Target, an HTH hxlR-type domain-containing protein from Ktedonobacterales: MLELIADKWTALIFALLERQPTRFNELQRAIDGISHKVLTQTLRNLEQRGIVQRKITPTNPPAVEYSLSPLGITLIPLMAMLRQWAEEHMEEVEQARLVYGEKEEKIYG

Starting minibinder: SEAQHVDAVNFLGGVVIRLIAGSDFSPDIKAGLFASLFKGLTMAFKNNPKVRLKAAEKGDEVFKEQGFENEPAYKDVLKLLEEAKAAN

In silico complex, binder last:
């Protein structure tokens, strides 16, 4: 049960970062219902696995953005199936509706 | 590194499998999605016969766990498994 909820958030975070580097608070706002603690833990796990990276921009104050690493970018095709699923189940993930998505063609094998 | 790549693929592949399995998609759609997933995984590791075989074996396992042996897509998974065994 908890694993499946975390799977949904992992997929949404990946989809958001696929589009552009994104700050923590922007990610949290885009995924309604995700707690600060859970977002922190998920990003840490993805970073530890080499899928996601942080970039600190030397502004005043410093800005922290998350993005897909070069390894994470190679996994975009694997995750494309999740993006299609998320778009087809918009009501279940309505806070992340269309996941920053352009429409994608529905796939029937 | 290759080990890090395999770890990342296993992790995200597990996410994909569980989300497809738990979805409201019909069995024929789920079976097609699983077959596409494992075709992509076995192709990604075509030059690593042991990993390719493990991916194909996982595909067969997933189809049996879901009860999808009667779906047309199962033929594709069986072919992936046969080809992966021949490569070892």
């Amino acid at each position: 049960m908890l694993e499946l909820i975390a799977d949904k958030w992992t997929a949404l975070i990946f989809a958001l970062l696929e589009r552009q580097p994104t700050r923590f608070n922007e990610l949290q706002r885009a995924i309604d219902g995700i707690s600060h603690k859970v977002l922190t833990q998920t990003l840490r796990n993805l970073e530890q696995r080499g899928i996601v990276q942080r970039k600190i921009t030397p502004t005043n104050p410093p800005a922290v953005e998350y993005s897909l690493s070069p390894l994470g970018i190679t996994l975009i095709p694997l995750m494309a199936m999740l993006r299609q699923w998320a778009e087809e189940h918009m009501e279940e993930v309505e806070q992340a509706r269309l996941v920053y998505g352009e429409k994608e063609e529905k796939i029937y094998g | 590194s290759e080990a890090q790549h395999v770890d990342a693929v296993n992790f995200l592949g597990g996410v994909v499998i569980r989300l497809i399995a738990g979805s409201d998609f019909s069995p024929d759609i789920k079976a097609g999605l699983f077959a596409s997933l494992f075709k992509g995984l076995t192709m990604a590791f075509k030059n690593n016969p042991k990993v390719r075989l493990k991916a194909a074996e996982k595909g067969d396992e997933v189809f049996k766990e879901q009860g999808f042996e009667n779906e047309p897509a199962y033929k594709d998974v069986l072919k992936l498994l046969e080809e992966a065994k021949a490569a070892n």

All structures and outcomes here are computed predictions, not laboratory measurements.

## Trial 1: A8I

Does predicted binding go down after the binder change A8I?

Result: Yes, sharply. Binder A8, in helix 1, rests against target I51 and L71, whereas the I8 variant cannot be placed reliably. A branched side chain may be too bulky here. The starting design remains the running best.

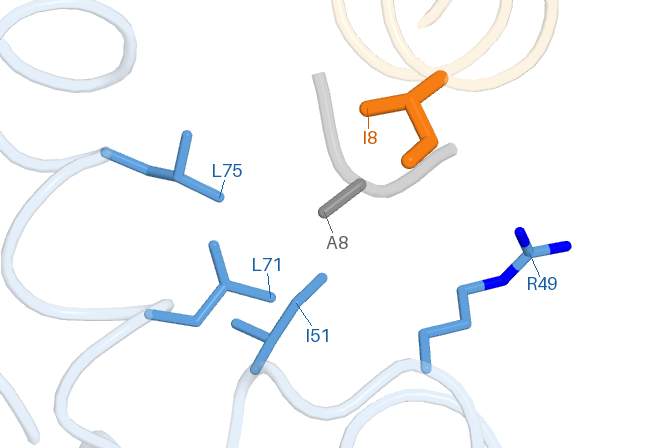
A8I laid onto the earlier pose, with the old side chain gray, the new one orange, and target R49, I51, L71 and L75 blue. Here and below, any dashes link polar atoms that lie close in one sampled model; the description keeps to bonds found in a majority of the models.

## Trial 2: F11W

Does F11W damage the interface?

Result: Yes, predicted binding suffers badly. Binder F11 lies against target R49, and no dependable complex emerges with tryptophan. Its larger ring may not fit beside the arginine. F11 stays.

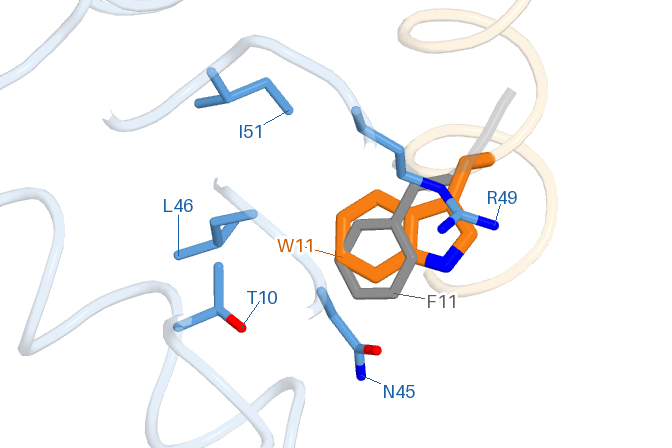
F11W with target T10, L46, R49 and I51.

## Trial 3: R18K

Relative to the running best, would R18K raise or lower binding?

Result: Lower it greatly, in the prediction. Binder R18 forms salt bridges with target E3 and D7, while the variant's placement is uncertain. Lysine keeps the charge, so arginine's reach and forked tip probably matter. R18 stays.

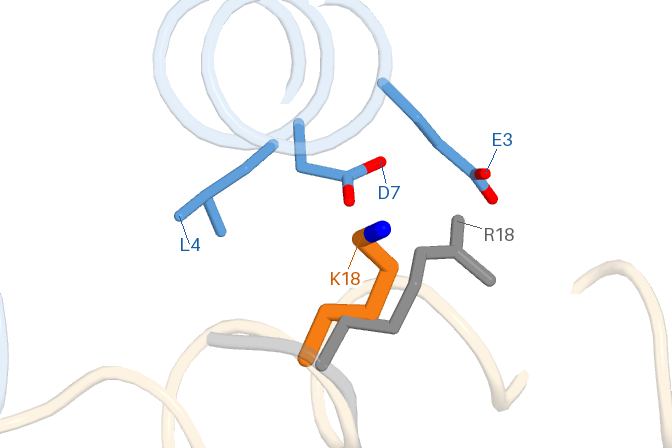
R18K laid onto the earlier pose, with target E3, L4 and D7.

## Trial 4: L19F

How does L19F rate as a change to binding?

Result: Very harmful, as modelled. Binder L19 meets target D7, K8 and L82, but phenylalanine yields no convincing arrangement. A rigid ring may crowd this spot. The change is dropped.

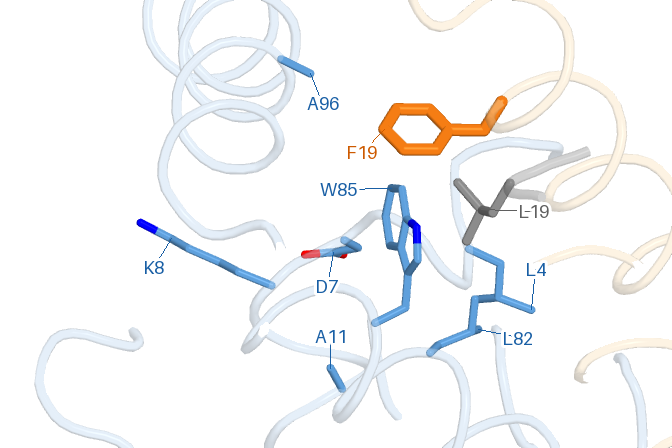
L19F with target L4, D7, K8 and L82.

## Trial 5: L12M

Does predicted binding fall after L12M?

Result: No, it rises substantially. Binder M12 keeps leucine's contacts with target F14, I51 and L75 but loses target M79. Binder L33 takes over from binder L19 against target L82, and binder F25 leaves target W85. These contacts do not clearly explain the gain, though flexible methionine may fit the hydrophobic patch better. This becomes the running best.

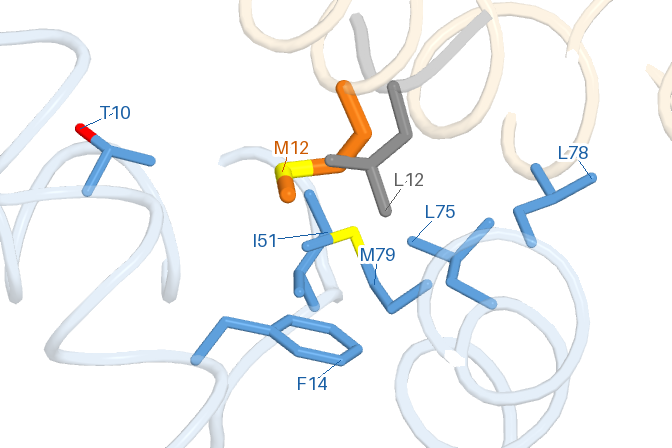
L12M with target F14, I51, L75 and M79.

## Trial 6: F11I

Would F11I harm the interface?

Result: Yes, binding is expected to suffer severely. Binder F11 now touches target L46 and R49, and isoleucine leaves the complex unresolved. Together with F11W, this suggests that phenylalanine's size and shape count beyond its hydrophobicity. F11 stays.

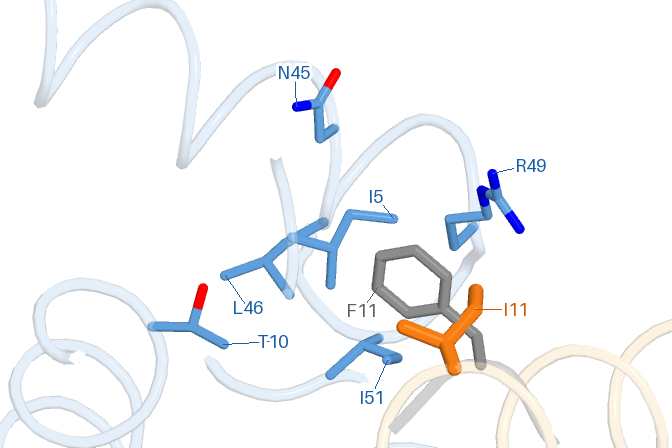
F11I with target T10, L46, R49 and I51.

## Trial 7: L19G

Would L19G be expected to strengthen or weaken binding?

Result: Weaken it considerably, as computed. Binder L19 leans on target D7 and K8, while the glycine variant has no reliable pose. Glycine removes the side chain and may also loosen helix 1. L19 stays.

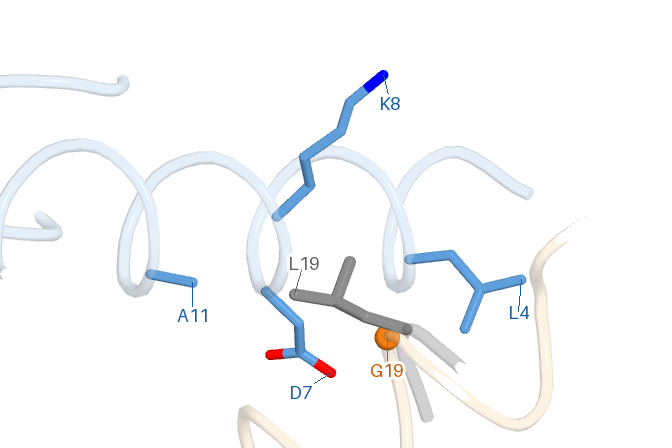
L19G with target L4, D7, K8 and A11.

## Trial 8: D24E

How should D24E be rated?

Result: About neutral for predicted binding. Neither acid at this binder loop position contacts the target steadily. Elsewhere, binder V16 gains target L78 and binder L19 regains target L82, while binder I29 and L33 lose target W85, and L33 also loses target L82. These shifts may cancel out. The running best keeps D24.

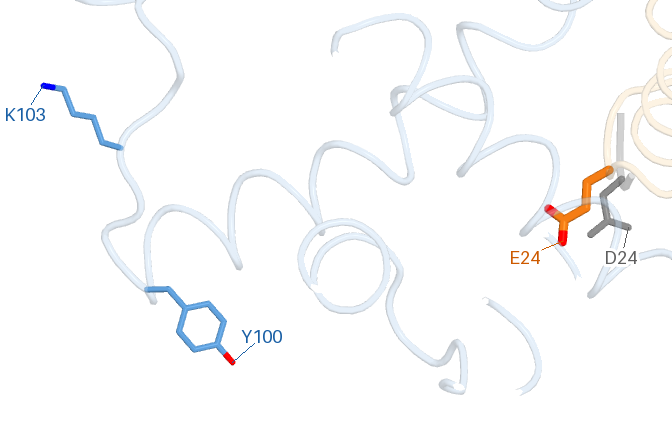
D24E with target Y100 and K103.

## Trial 9: M12Y, V16L, S36T

Does predicted binding drop when M12Y, V16L and S36T come together?

Result: Yes, steeply. Beforehand, binder M12 contacts target F14, I51 and L75, binder V16 meets target M79, and binder S36 grazes target M81 and W85. Afterward, no trustworthy complex appears. Tyrosine may overfill its patch, but no change is isolated. The set is dropped.

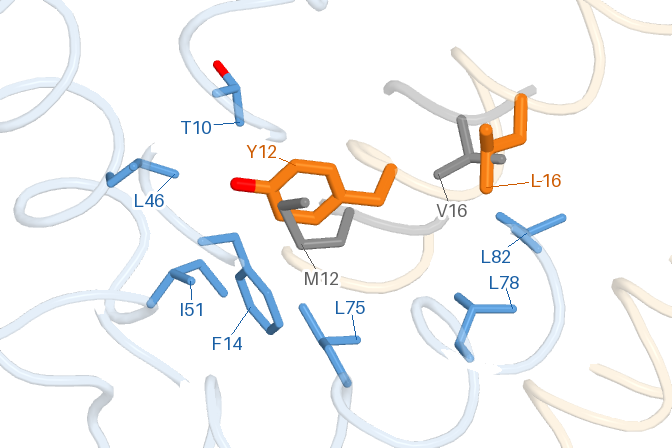
M12Y and V16L with target F14, I51, L75, L78 and L82.

## Trial 10: V16L, G22A, S36V

Do V16L, G22A and S36V together damage the interface?

Result: No, predicted binding benefits greatly. Binder L16 reaches target L78 and L82 as well as M79, valine's partner. Binder A22 meets target L4, where glycine had no steady contact. In helix 2, binder V36 settles against target M81, L82 and W85, a surface serine only brushed.

Binder V9, F11 and L37 also gain target L75, I51 and L82, respectively, while binder F11, R18 and L33 lose packing against target L46, D7 and L82, respectively. Fuller hydrophobic coverage probably helps, though no single change can take the credit. All three enter the running best.

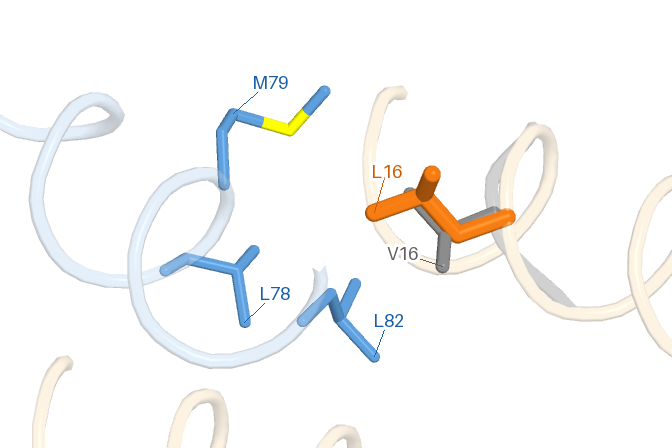
V16L with target L78, M79 and L82.

## Trial 11: V9M, V15R, G32N

Would V9M, V15R and G32N raise or lower binding?

Result: Lower it markedly, by prediction. Binder V9 contacts target L75, binder V15 contacts target D7, and binder G32 skims target W85. The variant cannot be positioned with confidence. All three residues grow, so crowding is plausible even though arginine could pair with target D7. None is kept.

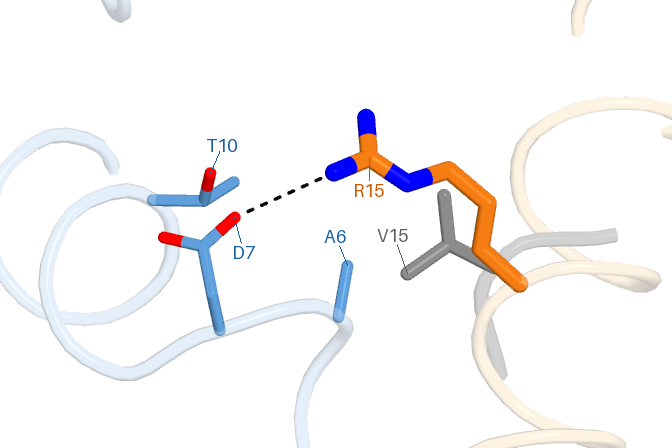
V15R with target A6, D7 and T10.

## Trial 12: M12L

How does M12L rate against the running best?

Result: Harmful to modelled binding. Binder L12 retains methionine's contacts with target L75 and M79 but loses target F14. Methionine's longer chain may reach that ring more easily in this design. M12 stays.

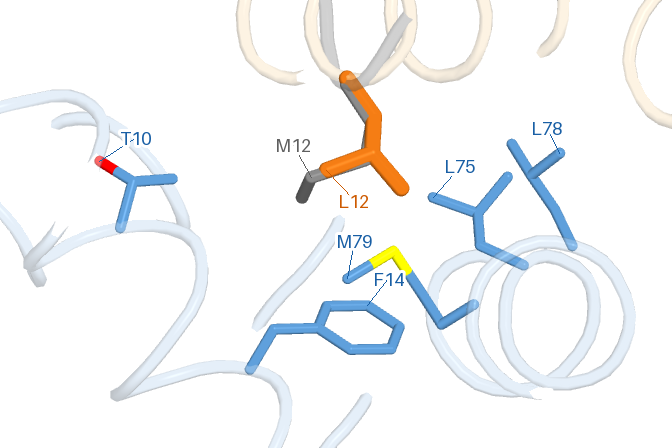
M12L with target F14, L75 and M79.

## Trial 13: V51Q

Does predicted binding decline with V51Q?

Result: No, it goes up instead. Binder position 51, in helix 3, has no steady target contact before or after, and binder L37 loses target L78. The contacts do not explain the improvement. V51Q joins the running best.

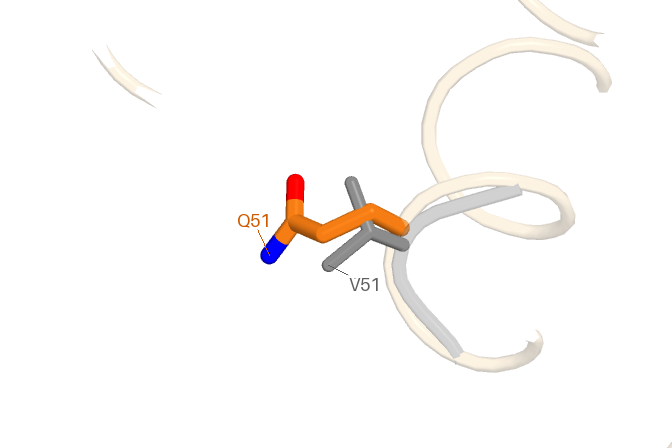
V51Q, with no target residue close enough to draw.

## Trial 14: L16F, R18P, F25M

Would L16F, R18P and F25M hurt the interface?

Result: Yes, computed binding suffers heavily. Binder F16 trades target L78 for A11. Binder P18 touches target L4 but lacks arginine's salt bridges to target E3 and D7, and binder M25 loses the loop's contact with target M90. Binder L19 and A22 also part from target D7 and L4, respectively. Lost charge pairing and a proline in helix 1 are plausible causes, though not isolated. The running best stands.

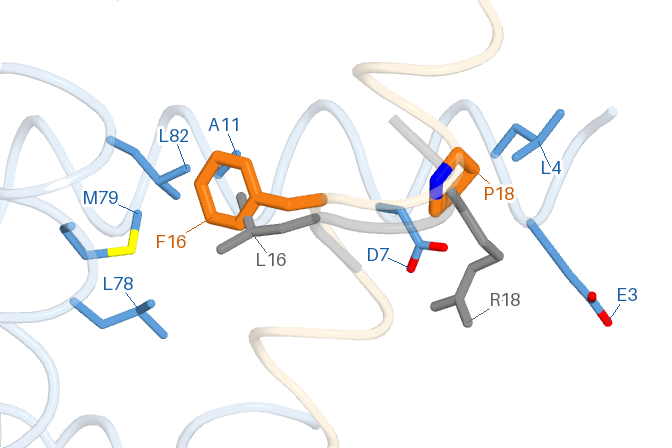
L16F and R18P with target E3, L4, D7, A11 and L78.

## Trial 15: L19Y, I20R, F25Y

Would L19Y, I20R and F25Y move binding up or down?

Result: Far down, as predicted. Binder L19 contacts target L4, D7 and K8, binder F25 contacts target M90, and binder I20 has no steady partner. The variant finds no dependable placement. A ring at position 19 may be responsible, as with L19F, but the other changes could contribute. None is kept.

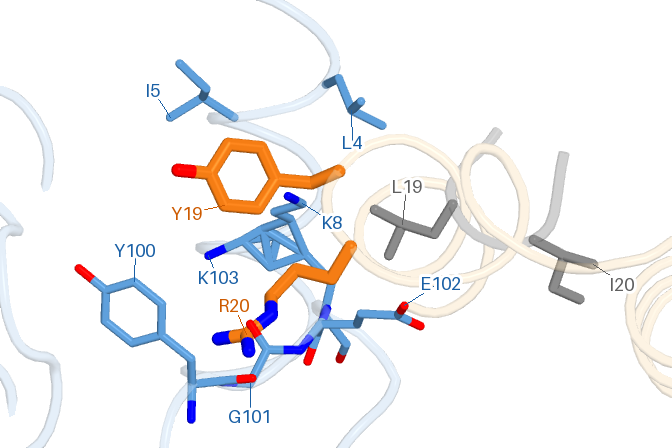
L19Y and I20R laid onto the earlier pose, with target L4, I5, K8 and Y100.

## Trial 16: F11E, M12Y, V36Y

How do F11E, M12Y and V36Y rate together?

Result: Very harmful to predicted binding. Binder F11 contacts target T10, R49 and I51; binder M12, target F14, L75 and M79; and binder V36, target M81, L82 and W85. The variant's pose is uncertain. Losing the F11 ring and adding bulky tyrosines may outweigh any attraction between glutamate and target R49. The running best is unchanged.

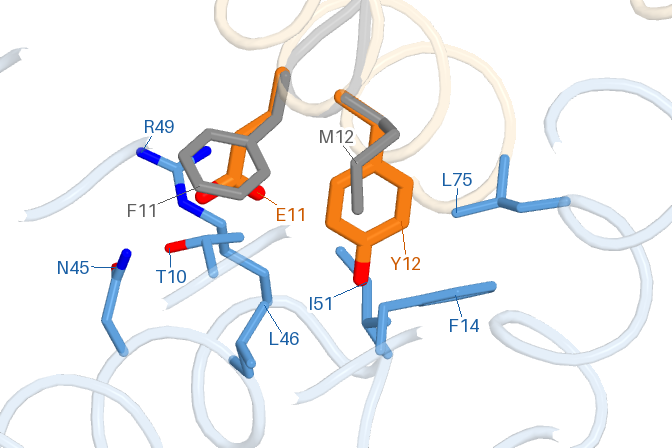
M12Y and F11E laid onto the earlier pose, with target F14, R49, I51 and L75.

## What the target wants

The best design comes from trial 13 and carries L12M, V16L, G22A, S36V and V51Q. It ranks far above the start, with a confidently predicted interface.

Its sequence: SEAQHVDAVNFMGGVLIRLIAASDFSPDIKAGLFAVLFKGLTMAFKNNPKQRLKAAEKGDEVFKEQGFENEPAYKDVLKLLEEAKAAN

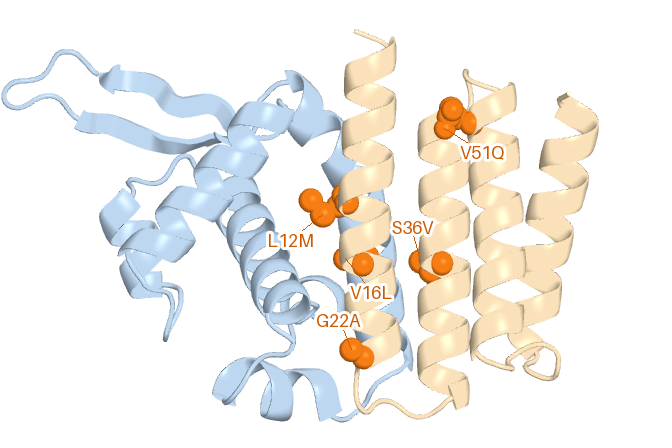
The final complex, with the target pale blue, the binder pale orange, and side chains that differ from the start as orange spheres.

The predictions favor a largely hydrophobic face on binder helix 1: small alanine at 8, phenylalanine at 11, flexible methionine at 12 and leucine at 19. Salt bridges flank it, from binder D7 to target R49 and from binder R18 to target E3 and D7. They also favor binder L16, A22 and V36 as a group, modest nonpolar side chains covering target L4 and the L78 to W85 patch. Glutamine at binder position 51 is preferred for reasons the contacts leave open.

The predictions argue against isoleucine at binder position 8, tryptophan or isoleucine at 11, lysine at 18, and phenylalanine or glycine at 19. Tyrosine at 12 and proline at 18 also look best avoided, although they appear only alongside other changes.